# Fitting a nanobody to the ATP synthase epsilon chain

How do you cover a protein surface where greasy and charged side chains sit close together? This site on the ATP synthase epsilon chain is mostly beta strand, and mixes valine, leucine and phenylalanine with glutamate, aspartate and arginine. Burying the first group is generally favorable, while taking water away from the second has a cost.

Target sequence: MAELNVEIVSEERSIWSGAASAVSARTVNGEIGILPGHTPMLAVLGDGEVVVRTTDGGTVTAQAHGGFFSVDHDRVVIAATSARLGDAAAA

Starting nanobody: QVQLQESGGGLVQAGGSLRLSCTTSGFIDSIYSLSWFRQAPGEEREFVGAIDRRSGIADYADSVKGRFTISRDNAKNTFYLQMNSLKTEDTAVYYCAAQALLRGPPPRHRMYWGQGTQVTVSS

Folding the sequences together gives this model.
Amino acid sequence: MAELNVEIVSEERSIWSGAASAVSARTVNGEIGILPGHTPMLAVLGDGEVVVRTTDGGTVTAQAHGGFFSVDHDRVVIAATSARLGDAAAA
Amino acid sequence: QVQLQESGGGLVQAGGSLRLSCTTSGFIDSIYSLSWFRQAPGEEREFVGAIDRRSGIADYADSVKGRFTISRDNAKNTFYLQMNSLKTEDTAVYYCAAQALLRGPPPRHRMYWGQGTQVTVSS
Repeated sequence: MAELNVEIVSEERSIWSGAASAVSARTVNGEIGILPGHTPMLAVLGDGEVVVRTTDGGTVTAQAHGGFFSVDHDRVVIAATSARLGDAAAA
Repeated sequence: QVQLQESGGGLVQAGGSLRLSCTTSGFIDSIYSLSWFRQAPGEEREFVGAIDRRSGIADYADSVKGRFTISRDNAKNTFYLQMNSLKTEDTAVYYCAAQALLRGPPPRHRMYWGQGTQVTVSS
């Protein structure tokens, strides 16, 4: 089953990690959506939410500011100076 | 278990250029991305740019895009920030940070920081 391995890191620690079917984020150049098999990329985070569709059908949201978003071989990393989970993040 | 050391900061006139270095040591194979941040007095730390270690793909904050370039030298385990067309607004302490995935008990993802190097751009 194709999936993404997602990590949201703030400062020195992981805020959330897990398996996902999709991730979307706001970059400085607009919104971007990532599915398994996406080619390598790196983009600067803009203001907005990161939305993770988990493989169990749930949704995780996070607010991240001051960093970047990358994908490579289905590893997705959101690294920011400020990040926190939204209300639905208790997975 | 990853250590970062910045160097190359200094005083430079506006319009000039400067190259910062970030030398990595320790479990450097665990590093999957390297980024640069900066902090001016009285301001919050600002993202400057990042590079994916494996692919070499990089991107930059709008305030520095077109003027700054991140590169690496695999032989020296060193990443560079080439800063061109410097403005007085670029004056700050510059920090490199590494994203690493370590073996061992969770959490395994870490962001490691260097000590910072001062860049001062005079008009």

Numbering runs sequentially along each chain, without an antibody numbering scheme. All structures and outcomes here are computed predictions, and real binding may differ.

## Candidate 1: Asp52 to Met

With Asp52 mutated to Met in CDR2, the nanobody is predicted to gain affinity over the start. The aspartate sits near another negative charge, target Asp72, whereas methionine rests against target Leu42, Ser70 and Asp72. Trading repulsion for packing plausibly explains the gain, and this becomes the working design.

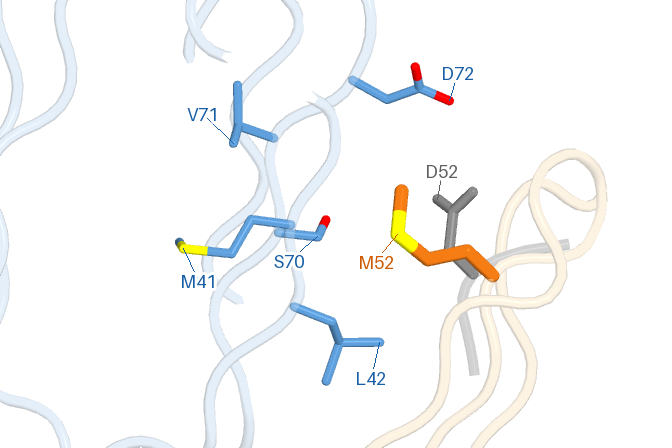
Asp52 to Met, with the old side chain gray, the new one orange, and target residues including Leu42, Ser70 and Asp72 blue. Dashes in these pictures mark polar contacts in a single prediction; some don't hold up in repeat predictions, and the text doesn't count them.

## Candidate 2: Ala50 to Thr, Ile57 to Leu

Try Ala50 to Thr with Ile57 to Leu, both in CDR2, and modelled binding drops sharply. In the working design, Ala50 meets target Leu42 and Phe68, and Ile57 meets target Pro40. The candidate cannot be placed reliably, so there are no new contacts to explain the loss.

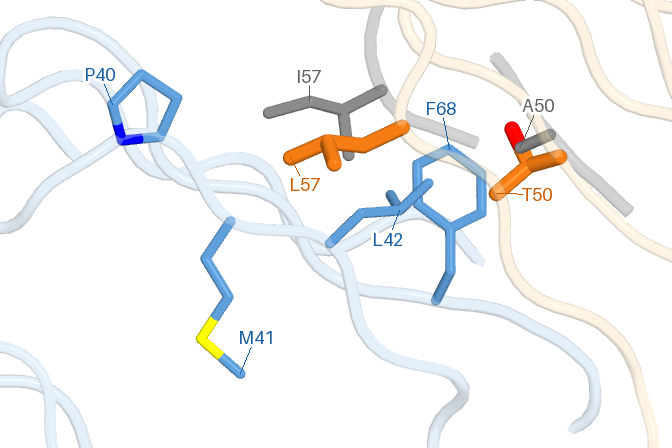
Ala50 to Thr and Ile57 to Leu, near target Pro40, Leu42 and Phe68.

## Candidate 3: Tyr32 to Leu, Pro106 to Arg

Predicted binding after Tyr32 to Leu in CDR1 and Pro106 to Arg in CDR3 is reduced. Tyrosine lies against target Val77, while leucine only grazes target Arg75. Pro106 just brushes target Ser17, and arginine finds no steady partner. The lost aromatic packing may matter, though neither mutation is tested alone.

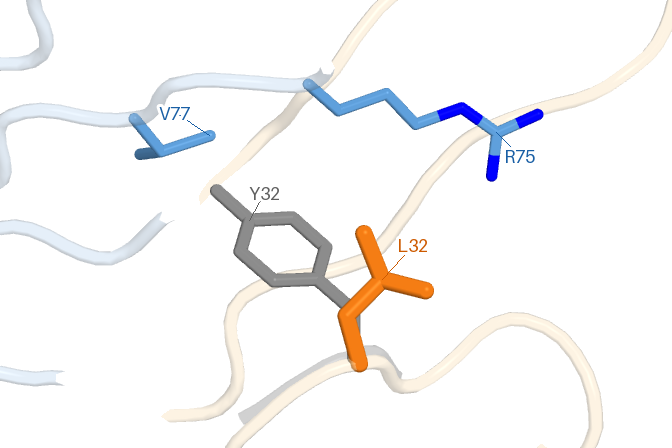
Tyr32 to Leu, beside target Arg75 and Val77.

## Candidate 4: Gln99 to Leu, Pro106 to Arg

Combining Gln99 to Leu with Pro106 to Arg gives a binder expected to be far tighter than the working design. In CDR3, Gln99 contacts target Phe68, whereas leucine settles against target Val9 and Val77. Binder Tyr32 also gains a hydrogen bond to target Ser70.

Arg106 again has no steady contact, so the nonpolar match between leucine and the valines is the likelier explanation, although it is not isolated. Both mutations carry forward.

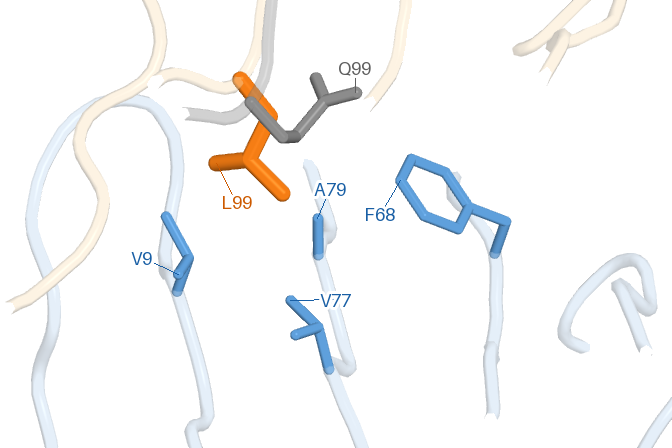
Gln99 to Leu, among target Val9, Phe68, Val77 and Ala79.

## Candidate 5: Tyr32 to Gln, Leu99 to Lys

Carrying Tyr32 to Gln and Leu99 to Lys, the nanobody is predicted to be a much weaker binder. Both original side chains touch target Val77, and their replacements yield no trustworthy pose. Putting a charge beside valines could be costly, but that is an inference from chemistry alone.

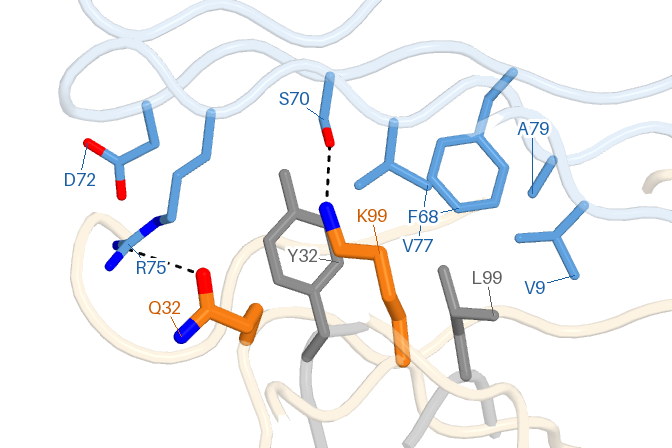
Tyr32 to Gln and Leu99 to Lys, with target Val9, Ser70 and Val77.

## Candidate 6: Asp59 to Met, Arg110 to Asp

After Asp59 to Met in CDR2 and Arg110 to Asp in CDR3, computed affinity shows a large loss. Methionine keeps the aspartate's contacts with target Leu42 and Val44 and adds Ala43. Binder position 110 exchanges a salt bridge to target Glu12 for contact with Arg13 and a hydrogen bond to the Ser14 backbone. Reversing the charge near a glutamate may outweigh these additions.

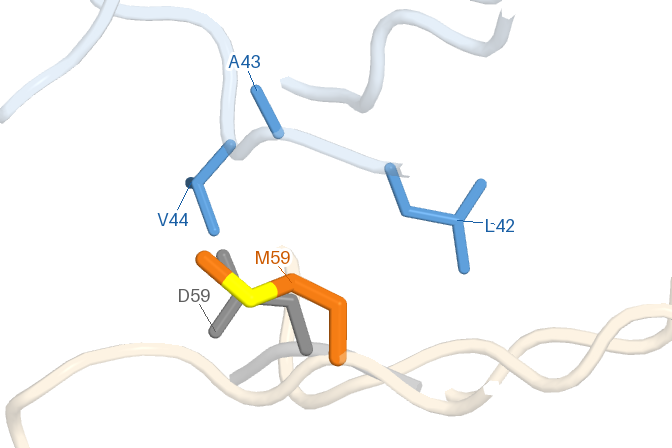
Asp59 to Met, along target Leu42, Ala43 and Val44.

## Candidate 7: Ile57 to Thr, Arg110 to Lys

Mutate Ile57 to Thr and Arg110 to Lys, and predicted binding falls. Threonine gives up isoleucine's packing on target Pro40 and only skims Leu42. Lysine stays positive but hardly reaches target Glu12, so the salt bridge disappears. Either loss could be responsible.

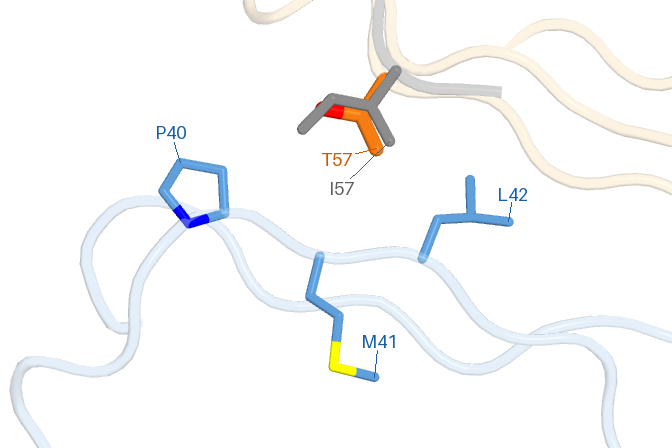
Ile57 to Thr, near target Pro40, Met41 and Leu42.

## Candidate 8: Ser33 to Leu, Ala50 to Val

Modelled binding after Ser33 to Leu in CDR1 and Ala50 to Val is greatly reduced. Leucine presses on target Phe68, which serine only grazes, and valine adds target Leu42 to alanine's contact with Phe68. However, binder Met52 loses target Ser70, and binder Ile57 loses target Pro40. The added bulk may displace its neighbors.

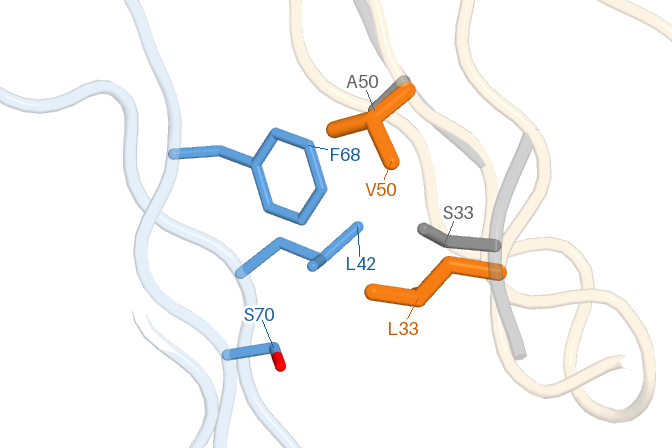
Ser33 to Leu and Ala50 to Val, around target Leu42, Phe68 and Ser70.

## Candidate 9: Ala50 to Tyr, Met52 to Val

The candidate with Ala50 to Tyr and Met52 to Val is expected to bind far more loosely. Alanine fits against target Phe68 and methionine reaches target Leu42 and Ser70, but no dependable pose emerges for the new pair. Tyrosine may be too large, or valine too short.

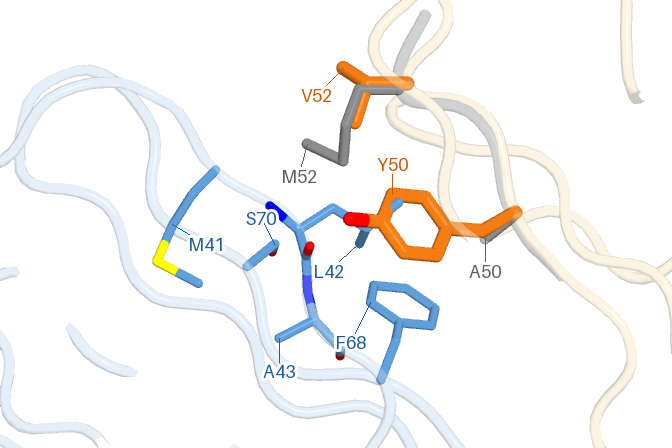
Ala50 to Tyr and Met52 to Val, laid onto the earlier design's pose near target Leu42, Phe68 and Ser70.

## Candidate 10: Tyr32 to Phe, Ser33 to Tyr

With Tyr32 to Phe and Ser33 to Tyr, the nanobody is a much weaker binder in the prediction. Phenylalanine keeps contact with target Val77 but lacks the hydroxyl for the hydrogen bond to Ser70. Binder Tyr33 spreads across target Phe68, Ser70 and Val77, while binder Met52 loses target Ser70. Crowding and the missing hydrogen bond are both plausible causes.

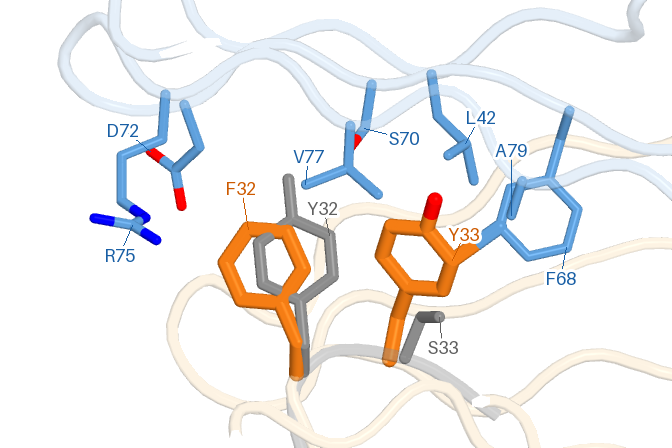
Tyr32 to Phe and Ser33 to Tyr, facing target Phe68, Ser70, Asp72 and Val77.

## Candidate 11: Arg110 to Gly

After Arg110 to Gly, the binder is predicted to lose affinity. The salt bridge to target Glu12 gives way to glancing contact with Val9 and Glu12. Binder Met111 also loses target Glu12, and binder Trp113 loses its hydrogen bond to the target Glu11 backbone. A substantial side chain here may help hold this whole stretch in place.

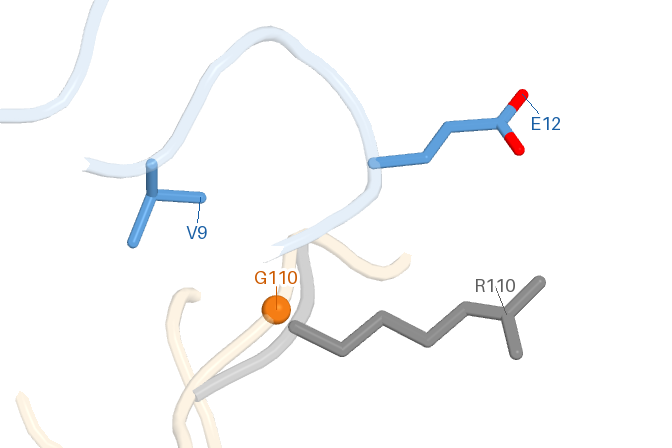
Arg110 to Gly, beside target Val9 and Glu12.

## Candidate 12: Ser33 to Val, Arg110 to Tyr

Try Ser33 to Val with Arg110 to Tyr, and modelled binding rises. Valine turns serine's marginal contact with target Phe68 into nonpolar packing. Tyrosine gives up the salt bridge but lies against target Glu12 and Arg13, suggesting that a broad ring can substitute for charge pairing. Binder Glu44, in the framework, also gains a hydrogen bond to target His65. The credit cannot be divided, and both mutations enter the working design.

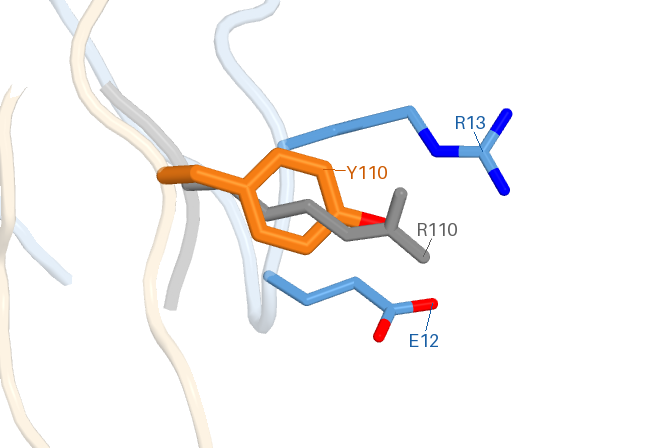
Arg110 to Tyr, beside target Glu12 and Arg13.

## Candidate 13: Val33 to Met, Asp59 to Ile

Expected binding after Val33 to Met and Asp59 to Ile is sharply reduced. Methionine extends from target Phe68 to Leu42, and isoleucine adds target Leu42 and Ala43 to aspartate's contact with Val44. Meanwhile, binder Ile57 loses target Pro40, and binder Tyr110 loses target Glu12. Local packing seems to come at the expense of the wider fit.

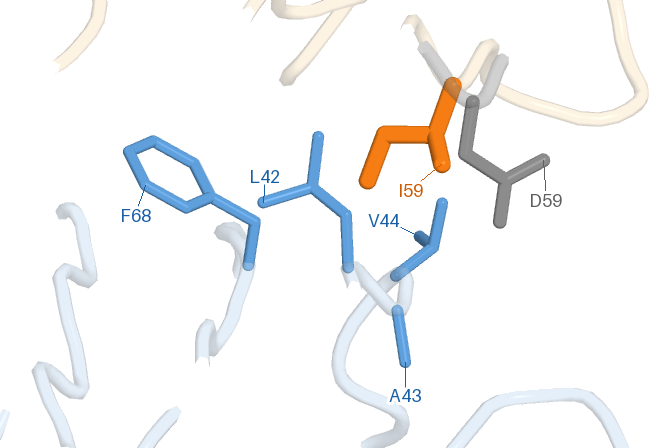
Asp59 to Ile, near target Leu42, Ala43, Val44 and Phe68.

## Candidate 14: Tyr32 to Ile

Mutating Tyr32 to Ile gives a binder predicted to be looser than the working design. Tyrosine hydrogen bonds to target Ser70 and rests on Asp72 and Val77, while isoleucine holds no lasting contact. The shorter, branched side chain probably lacks the reach.

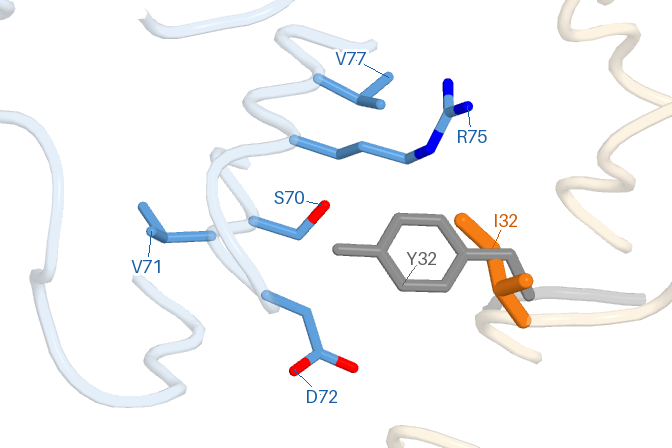
Tyr32 to Ile, facing target Ser70, Asp72 and Val77.

## Candidate 15: Tyr32 to Trp

Carrying Tyr32 to Trp, the nanobody is expected to bind about as well as the working design. Tryptophan preserves the hydrogen bond to target Ser70 and the contacts with Asp72 and Val77, and adds Arg75. Another aromatic side chain with a hydrogen bond donor apparently does the same job. The working design keeps tyrosine.

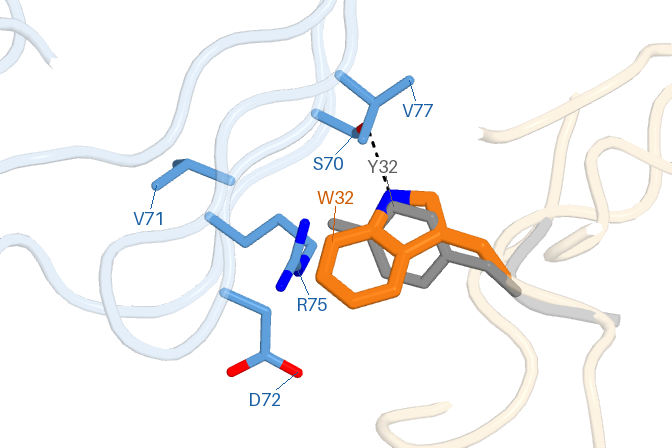
Tyr32 to Trp, facing target Ser70, Asp72, Arg75 and Val77.

## Candidate 16: Ile57 to Thr, Tyr110 to Ser

After Ile57 to Thr and Tyr110 to Ser, computed affinity falls steeply. Threonine again loses target Pro40. Serine hydrogen bonds to the target Glu12 backbone but lacks tyrosine's packing on Glu12 and Arg13, and the binder's hydrogen bonds to target Ser70 and His65 disappear. Shrinking both side chains may loosen the whole interface.

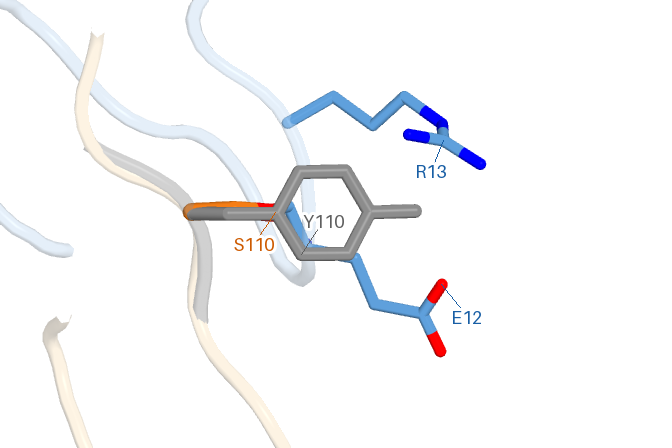
Tyr110 to Ser, beside target Glu12 and Arg13.

## The resulting design

Candidate 12 is the best overall, and is predicted to bind far better than the start, with a confidently modelled interface. It carries Ser33 to Val, Asp52 to Met, Gln99 to Leu, Pro106 to Arg and Arg110 to Tyr.

Final sequence: QVQLQESGGGLVQAGGSLRLSCTTSGFIDSIYVLSWFRQAPGEEREFVGAIMRRSGIADYADSVKGRFTISRDNAKNTFYLQMNSLKTEDTAVYYCAALALLRGPRPRHYMYWGQGTQVTVSS

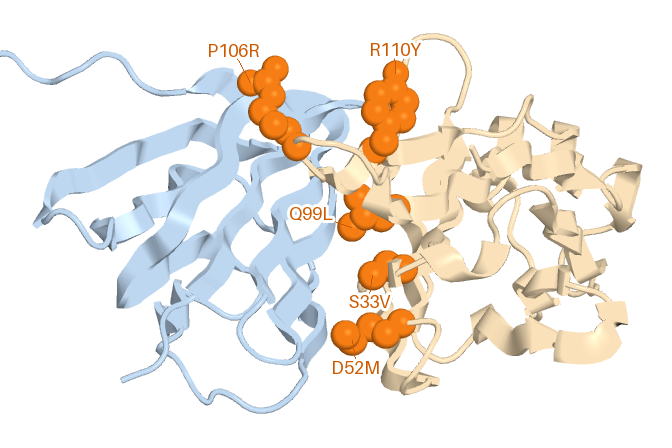
The whole final complex, with the target pale blue, the binder pale orange, and side chains that differ from the start as orange spheres.

## What this target wants

The predictions favor nonpolar side chains of the right size over the target's strands. Binder Leu99 covers target Val9, Phe68, Val77 and Ala79, with binder Val33 and framework Phe47 also meeting that phenylalanine. In CDR2, they favor neutral Met52 beside target Asp72, Ile57 against target Pro40, and a small alanine at position 50.

Near the target's polar residues, they favor tyrosine or tryptophan at binder position 32, bonding to target Ser70, and a large side chain at 110 that engages target Glu12, as tyrosine and arginine do. Binder Arg106 has no evident role at the interface.

The predictions argue against a negative charge at binder position 52, an aliphatic residue at 32, and a tiny one at 110. Lysine at 99, threonine at 57, hydrophobic replacements for Asp59, and side chains larger than valine at 33 or alanine at 50 also fare poorly, though each appears only alongside another mutation. Several of those candidates add local contacts while losing others, so check the whole interface before counting extra packing as a gain.